# Minibinder replacements against a bacterial HIT domain-containing protein

The target is a HIT domain-containing protein from bacteria.

Target sequence: MAELPLDPRLAADCHLLGRLATTRLLLRNDQRLPWFLLVPATAAVEVCDLEPAAQQALWAQVNEVALLVRTLFPVDKLNVAAIGNVVRQLHLHVVGRRHDDYAWPGVVWGLPGAEAYPAAALARIRAAVAAHLGDRFVVAGL

Starting binder: MKEISGREYALRYFEKTGDFEILAAIQYNLYKNGAPLRKREKEYFEEFLKYAPPEEAEKFRKRFL

In silico complex, binder last:
């Protein structure tokens, strides 16, 4: 079965970093917070509609990324969610929050604005993510 | 054909930039997963260890080299 296309709004707002198995890992283009998205290769739109084994695999990937976020960035609290009110394609958010971030203690979903990553900062994040995820992480071509 | 592992991507980044934090991250991943060092990685880690405190360098050598 051919790879499901990434929703245009996710593609426009995020950088594709690579994938764990068939799950794409994205970074929202907003340097104000470390905000990752996991997009499993599925036509299902809700986590509860995935087969149990697929749910467990997805959650393990979410946990791996959550630990990565705490390793790479200053984090006081993780926020993990599946929302999907605008972008229906199933995606899980993993967001590193700080007590001094722009929205604390509120949630970040629904708030306007973004500050794009400078190219050098993005390149370093790509490399750091790739290094920490290692052989199981697949990066699109050079 | 054009896909590479995160390990290889990160190593190429280190080779291009000299960013030792990325090299350290590669090493941490290899250690955590028990993966063997490749020749290229071993050479880079030997160079990195010249700058590490002697006690840490020796612990690393006993574990990985």
């Amino acid at each position: 079965m051919a790879e499901l296309p990434l929703d245009p709004r996710l593609a426009a707002d995020c950088h594709l970093l690579g994938r764990l198995a068939t799950t794409r890992l994205l970074l929202r283009n907003d340097q104000r917070l470390p905000w990752f998205l996991l997009v499993p290769a599925t036509a299902a739109v809700e986590v509860c509609d995935l087969e149990p084994a697929a749910q467990q695999a997805l959650w393990a990937q979410v946990n791996e990324v959550a630990l990565l976020v705490r390793t790479l960035f200053p984090v006081d609290k993780l926020n993990v969610a599946a929302i999907g009110n605008v972008v229906r394609q199933l995606h899980l958010h993993v967001v590193g929050r700080r007590h001094d971030d722009y929205a604390w203690p509120g949630v970040v979903w629904g708030l306007p604005g973004a500050e794009a990553y400078p190219a050098a900062a993005l390149a370093r994040i790509r490399a750091a993510v790739a290094a920490h995820l290692g052989d199981r992480f697949v990066v699109a071509g050079l | 054909m054009k896909e590479i592992s995160g390990r290889e991507y990160a190593l190429r980044y280190f080779e291009k930039t000299g960013d030792f934090e990325i090299l350290a991250a590669i090493q941490y991943n290899l250690y955590k997963n028990g993966a063997p060092l490749r020749k290229r990685e071993k050479e880079y880690f030997e160079e990195f260890l010249k700058y590490a405190p002697p006690e840490e360098a020796e612990k690393f050598r006993k574990r990985f080299l």

Every structure and outcome here comes from computational prediction, and none from a binding experiment.

## Trial 1: p.Glu3Tyr + p.Tyr51Lys

Binder Glu3, in the opening loop, forms a salt bridge with target Arg19 and rests on Val138, while Tyr51 in helix 3 has no lasting target contact. What happens when they become tyrosine and lysine?

Result: The pair comes out level in the prediction, so the starting binder remains the reference, the best design so far. Tyr3 trades the salt bridge for contact with target Ala140, keeping Val138, and Lys51 stays off the interface.

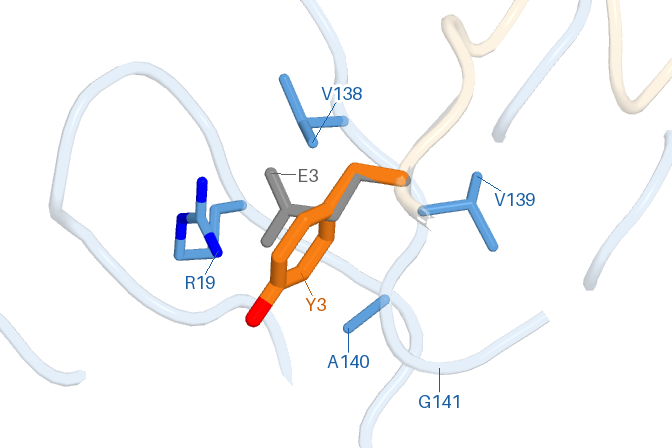
Binder p.Glu3Tyr beside target Arg19 and Val138 to Gly141, with the old side chain gray, the new one orange and target residues blue. Throughout, dashed lines are the polar contacts of just the one model drawn; the description keeps to bonds found in a majority of the models.

## Trial 2: p.Gly6Ser

Binder Gly6, in helix 1, makes backbone hydrogen bonds with target Gly134 and Phe137. How does serine fare here?

Result: Serine is predicted to destabilize the complex greatly and is dropped. It still bonds to those backbones and also presses against Ala130, but binder Arg7 loses its backbone bond to Gly134 and its packing against Gly134 and Asp135. The chains probably approach too closely here to accommodate a side chain.

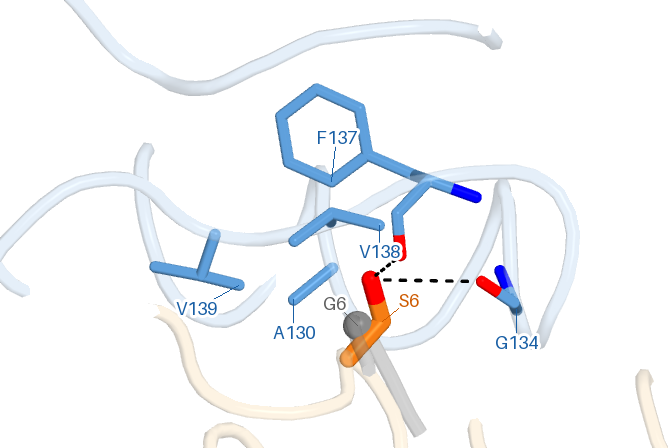
Binder p.Gly6Ser with target Ala130, Gly134 and Phe137.

## Trial 3: p.Glu3Tyr + p.Leu30Ile

Binder Glu3 contacts target Arg19 and Val138, whereas Leu30 in helix 2 has no regular partner on the target. What does tyrosine at 3 do alongside isoleucine at 30?

Result: This design comes out ahead in the prediction and becomes the reference. Tyr3 again lies against Val138 and Ala140. Ile30 stays off the target, but binder Arg38 gains a salt bridge to target Asp135. Trial 1 hints that isoleucine matters, perhaps by adjusting the binder's fold, though neither replacement is tested alone.

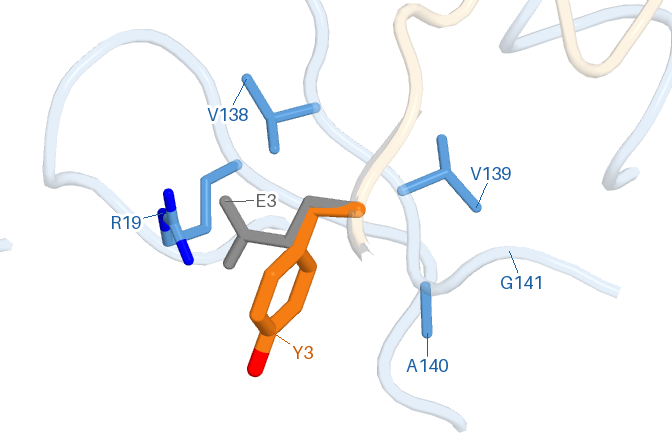
Binder p.Glu3Tyr with target Arg19, Val138 and Ala140.

## Trial 4: p.Gln27Phe

Binder Gln27, in helix 2, makes no consistent contact with the target. Does an aromatic ring here make a difference?

Result: The replacement is predicted to stabilize the complex and joins the reference. Phe27 does not engage the target either. Binder Ser5 gains a hydrogen bond to target Asp135, while Met1, Lys2 and Ile26 lose their contacts with target Ala140, Gly141 and Ala131, respectively. The benefit seems indirect, and these shifts do not clearly explain it.

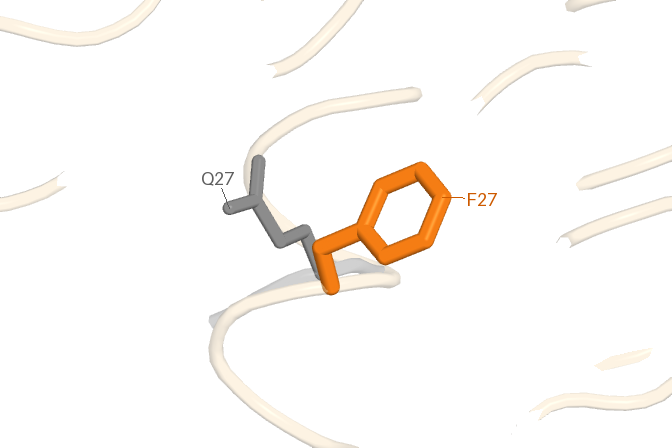
Binder p.Gln27Phe, with no target residue near enough to draw.

## Trial 5: p.Tyr9Phe

Binder Tyr9, in helix 1, nestles among target Arg126, Ala127, Ala130, Val139 and Leu142. What follows from removing its hydroxyl?

Result: Predicted stability is essentially unchanged, and the reference keeps tyrosine. Phe9 loses only Leu142, suggesting that the ring does most of the work on this largely nonpolar patch.

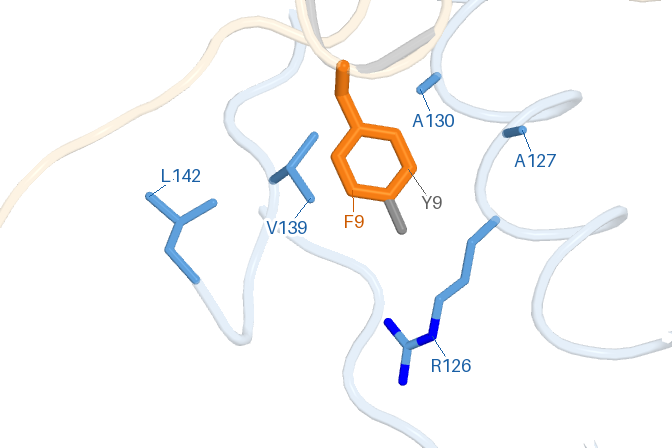
Binder p.Tyr9Phe with target Arg126, Ala127, Ala130, Val139 and Leu142.

## Trial 6: p.Glu21Gln + p.Ile22Leu

In the reference's helix 2, Glu21 forms a salt bridge with target Arg124, and Ile22 sits on Ala127 and Ala128. How do glutamine and leucine compare?

Result: They come out behind in the prediction and are set aside. Gln21 hydrogen-bonds to Arg124, Leu22 swaps Ala128 for Ala131, and binder Tyr13 loses contact with Arg124. Either the lost charge or the altered packing could be responsible.

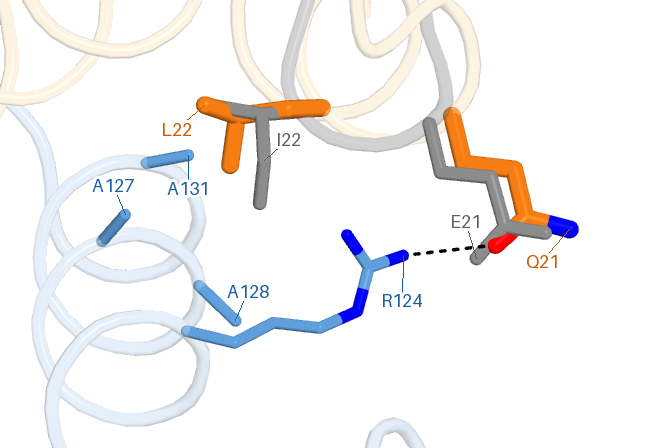
Binder p.Glu21Gln + p.Ile22Leu with target Arg124, Ala127, Ala128 and Ala131.

## Trial 7: p.Asp19Lys

Binder Asp19, in the loop between helices 1 and 2, also forms a salt bridge with target Arg124. What does reversing its charge do?

Result: The reversal is predicted to destabilize the complex, so aspartate stays. Lys19 puts a positive charge near Arg124, and repulsion in place of attraction probably outweighs binder Ile26 regaining contact with target Ala131.

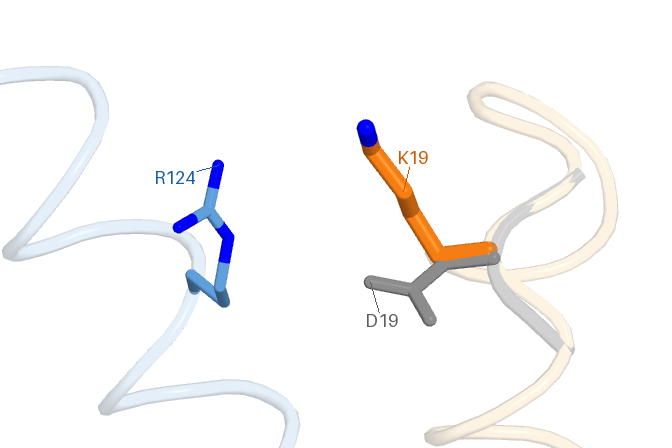
Binder p.Asp19Lys with target Arg124.

## Trial 8: p.Glu21Asp

Binder Glu21 pairs with target Arg124. What if the acid is one carbon shorter?

Result: The design comes out about even in the prediction, and the reference stands. Asp21 no longer holds on to the target, so this salt bridge looks dispensable, perhaps because Asp19 remains. That points toward Leu22 as the problem in trial 6, without proving it.

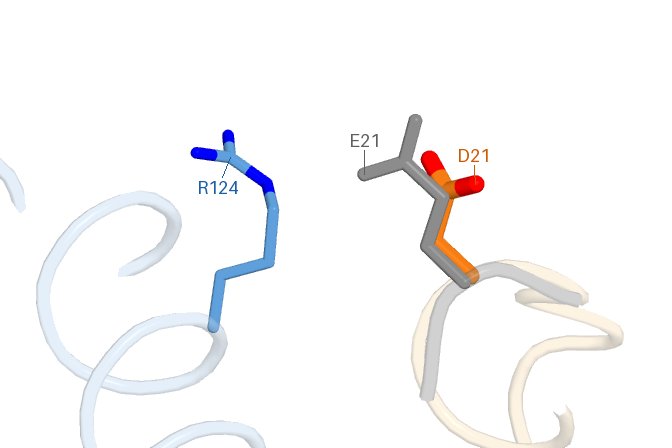
Binder p.Glu21Asp with target Arg124.

## Trial 9: p.Tyr3Ile

Binder Tyr3 lies across target Val138 and Ala140. How does a branched aliphatic side chain compare?

Result: Isoleucine has no clear effect on predicted stability and is not adopted. It touches Val138 alone, so reaching Ala140 appears to add little.

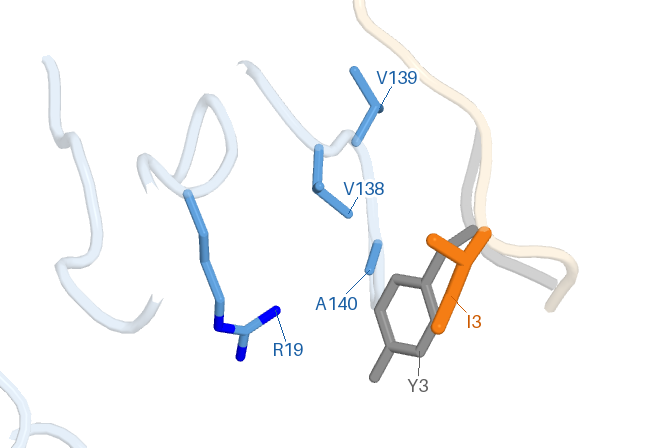
Binder p.Tyr3Ile with target Arg19, Val138 and Ala140.

## Trial 10: p.Met1Ser + p.Ser5Met

In the binder's opening loop, Met1 only grazes target Gly141, while Ser5 touches and hydrogen-bonds to Asp135. What happens when they exchange side chains?

Result: The swap comes out behind in the prediction, leaving the reference in place. Ser1 still just brushes Gly141, and Met5 meets Asp135 without a hydrogen bond. Losing that polar partnership is a plausible cause, though position 1 may contribute.

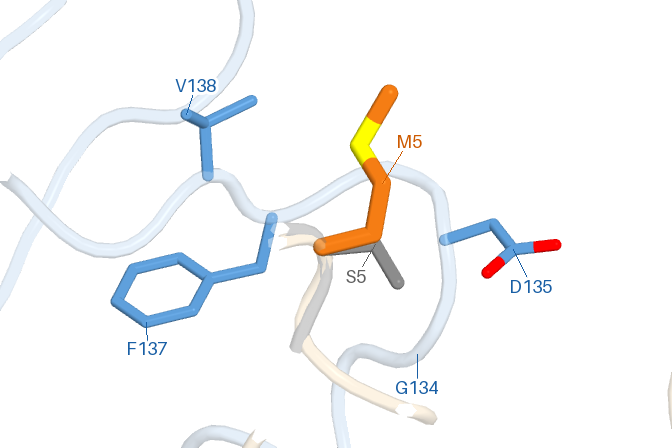
Binder p.Ser5Met with target Gly134, Asp135 and Phe137.

## Trial 11: p.Tyr9Phe + p.Ala10Leu

In helix 1, binder Tyr9 covers the patch around target Ala127 and Val139, and Ala10 faces Ala130 and Ala131. What do phenylalanine and leucine do together?

Result: The pair is predicted to destabilize the complex severely and is discarded. Phe9 again loses Leu142, and Leu10 extends to Ala127. The binder's first residues gain contacts, but Ser5 loses its hydrogen bond to target Asp135, and Gly6 and Arg7 loosen from Gly134. Since Phe9 alone was neutral, leucine is the likely cause, probably wedging the helices apart.

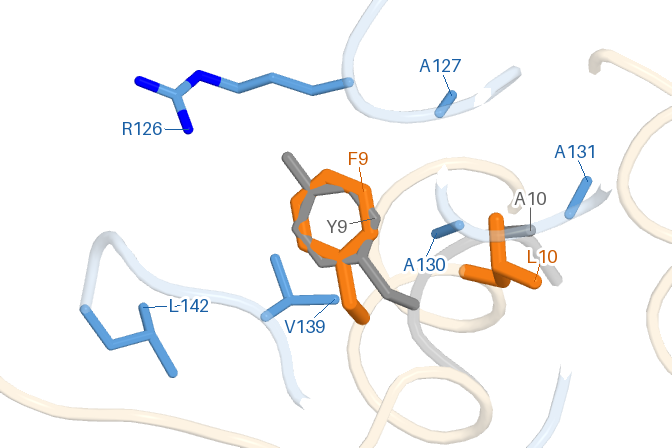
Binder p.Tyr9Phe + p.Ala10Leu with target Ala127, Ala130, Ala131 and Val139.

## Trial 12: p.Tyr3Asp + p.Arg7Leu

Binder Tyr3 touches target Val138 and Ala140. Arg7, in helix 1, lies against Gly134 and Asp135, with a backbone hydrogen bond to the former and a salt bridge to the latter. How do aspartate and leucine fare?

Result: They tie with the reference in the prediction and are not kept. Asp3 contacts Val138 and forms a salt bridge with Arg19. Leu7 gives up arginine's polar bonds but adds packing against Ala131. Gains and losses may cancel.

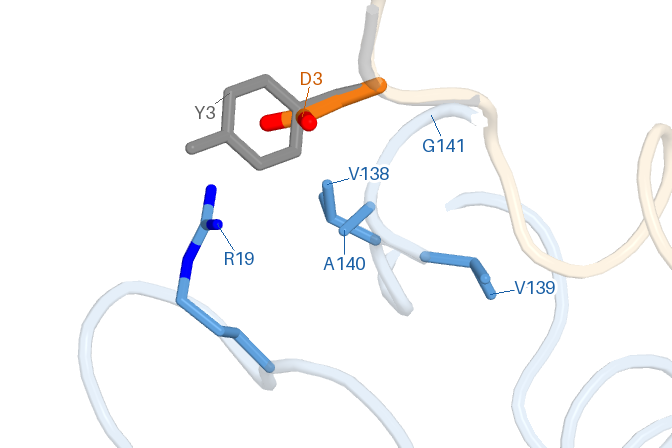
Binder p.Tyr3Asp with target Arg19, Val138 and Ala140.

## Trial 13: p.Ala10Val + p.Arg38Ser

Binder Ala10 meets target Ala130 and Ala131, and Arg38, in a loop after helix 2, pairs with Asp135. What is the effect of valine and serine?

Result: This design comes out far behind in the prediction and is dropped. Val10 touches the same alanines, and Ser38 lets go of Asp135. Despite new contacts at binder Met1 and Tyr3, the Ser5 bond to Asp135, the Gly6 bond to Gly134 and the Tyr9 contact with Ala130 disappear. The resemblance to trial 11 suggests crowding, but the lost salt bridge may matter too.

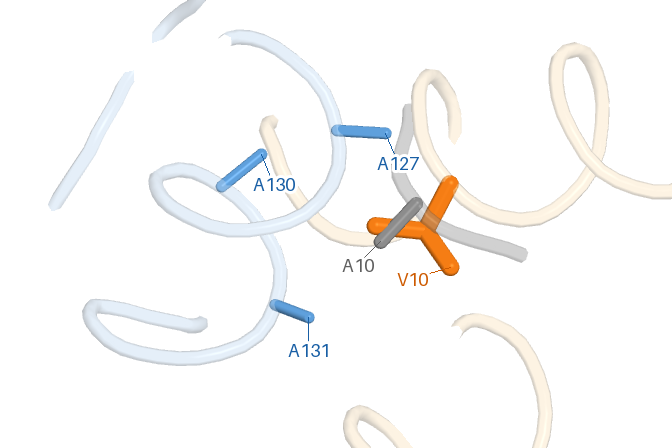
Binder p.Ala10Val with target Ala127, Ala130 and Ala131.

## Trial 14: p.Tyr13Leu

Binder Tyr13, in helix 1, spans target Ala123, Arg124 and Ala127. How does leucine perform there?

Result: Leucine is predicted to destabilize the complex substantially, so tyrosine stays. Leu13 touches Ala127 and Leu142. The opening loop gains contacts, but binder Tyr9 loses Ala127, and Asp19 and Glu21 lose their salt bridges to Arg124. The broad ring may hold that arginine within their reach.

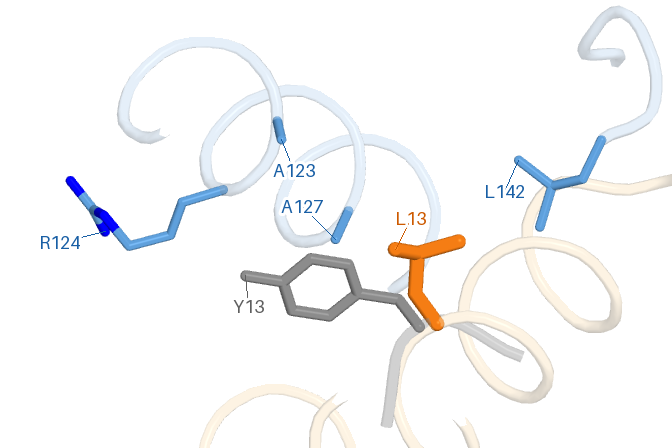
Binder p.Tyr13Leu with target Ala123, Arg124, Ala127 and Leu142.

## Trial 15: p.Arg7Lys

Binder Arg7 bonds to the backbone of target Gly134 and pairs with Asp135. What changes with a different positive side chain?

Result: Lysine comes out behind in the prediction and is not carried forward. It keeps the packing and salt bridge but loses the backbone bond. Leu7 lost that bond too in trial 12, with no net penalty alongside Asp3, so this loss is at most a partial explanation.

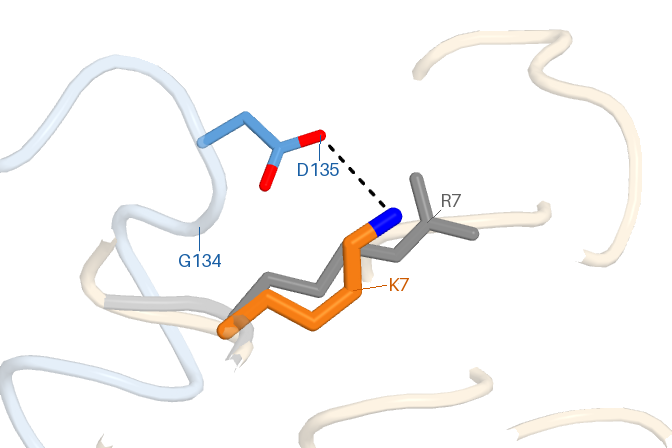
Binder p.Arg7Lys with target Gly134 and Asp135.

## Trial 16: p.Ser5Met + p.Arg38Glu

Target Asp135 takes a hydrogen bond from binder Ser5 and a salt bridge from Arg38. What happens with methionine and glutamate in their places?

Result: A large destabilization of the complex is predicted, and the reference is retained. Met5 touches Asp135 without bonding, Glu38 brings a negative charge close to it, and binder Tyr9 loses target Leu142. The drop exceeds that of trial 10, which also had Met5, consistent with added repulsion.

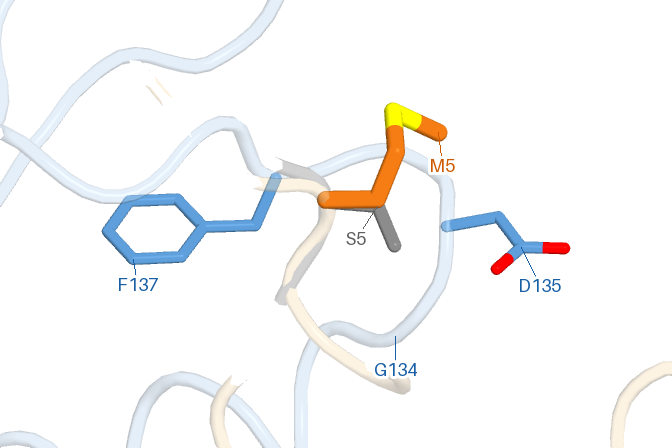
Binder p.Ser5Met with target Gly134, Asp135 and Phe137.

## Trial 17: p.Gly34Arg

Binder Gly34, in the loop after helix 2, has no persistent target contact. What does arginine do here?

Result: The design comes out roughly level in the prediction, so glycine remains. Arg34 finds no stable partner on the target, which probably explains why the extra charge matters little.

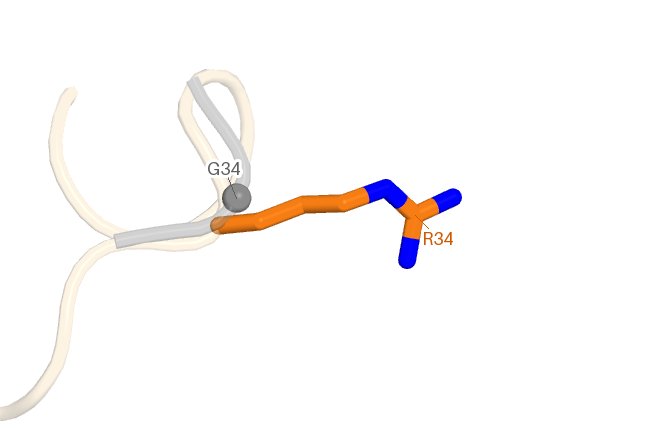
Binder p.Gly34Arg, with no target residue close enough to show.

## Trial 18: p.Tyr13Ile

Binder Tyr13 rests against target Ala123, Arg124 and Ala127. How does isoleucine fare?

Result: It is predicted to destabilize the complex, less severely than leucine, and is not kept. Ile13 reaches only Ala127. Again binder Tyr9 loses Ala127, and Asp19 and Glu21 part from Arg124, supporting an organizing role for the ring.

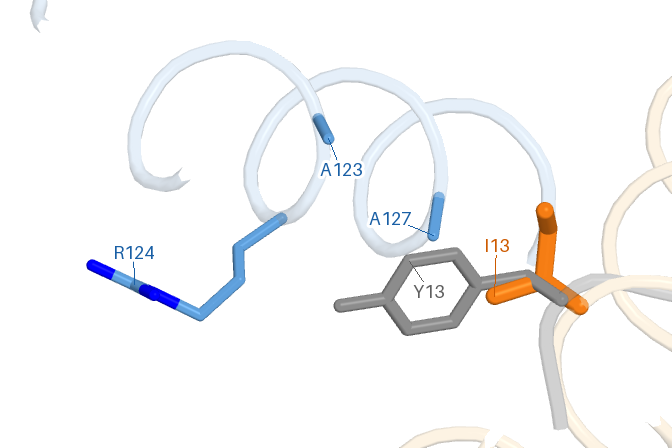
Binder p.Tyr13Ile with target Ala123, Arg124 and Ala127.

## The final design

The best design is the reference from trial 4, carrying p.Glu3Tyr + p.Gln27Phe + p.Leu30Ile. It comes out far ahead of the starting binder in the prediction, with a confidently modelled interface.

Final binder: MKYISGREYALRYFEKTGDFEILAAIFYNIYKNGAPLRKREKEYFEEFLKYAPPEEAEKFRKRFL

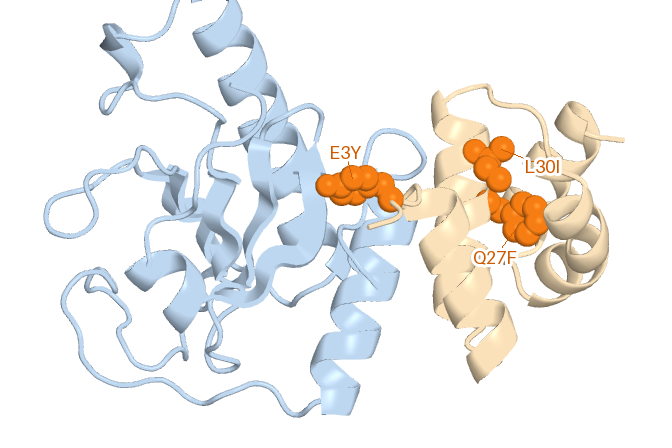
The final complex, with the target pale blue, the binder pale orange and side chains that differ from the start as orange spheres.

## What this target wants

The predictions favor a close fit against the target's alanine-rich helix and the loop after it. Binder Gly6 and Ala10 should stay tiny, while aromatic rings suit positions 9 and 13: tyrosine or phenylalanine at 9, and tyrosine over leucine or isoleucine at 13. Binder Ile22 adds nonpolar packing. Ile4 and Asn29 bond to the backbones of target Val139 and His132, though neither was varied.

Around this core, the predictions favor complementary polar groups: binder Asp19 opposite target Arg124, and Ser5, Arg7 and Arg38 around target Asp135. Binder positions 3 and 21 appear more forgiving, and Phe27 and possibly Ile30 help without touching the target. The changes to avoid are added bulk at 6 or 10, an aliphatic residue at 13, lysine at 7, and like charges facing target Arg124 or, probably, Asp135.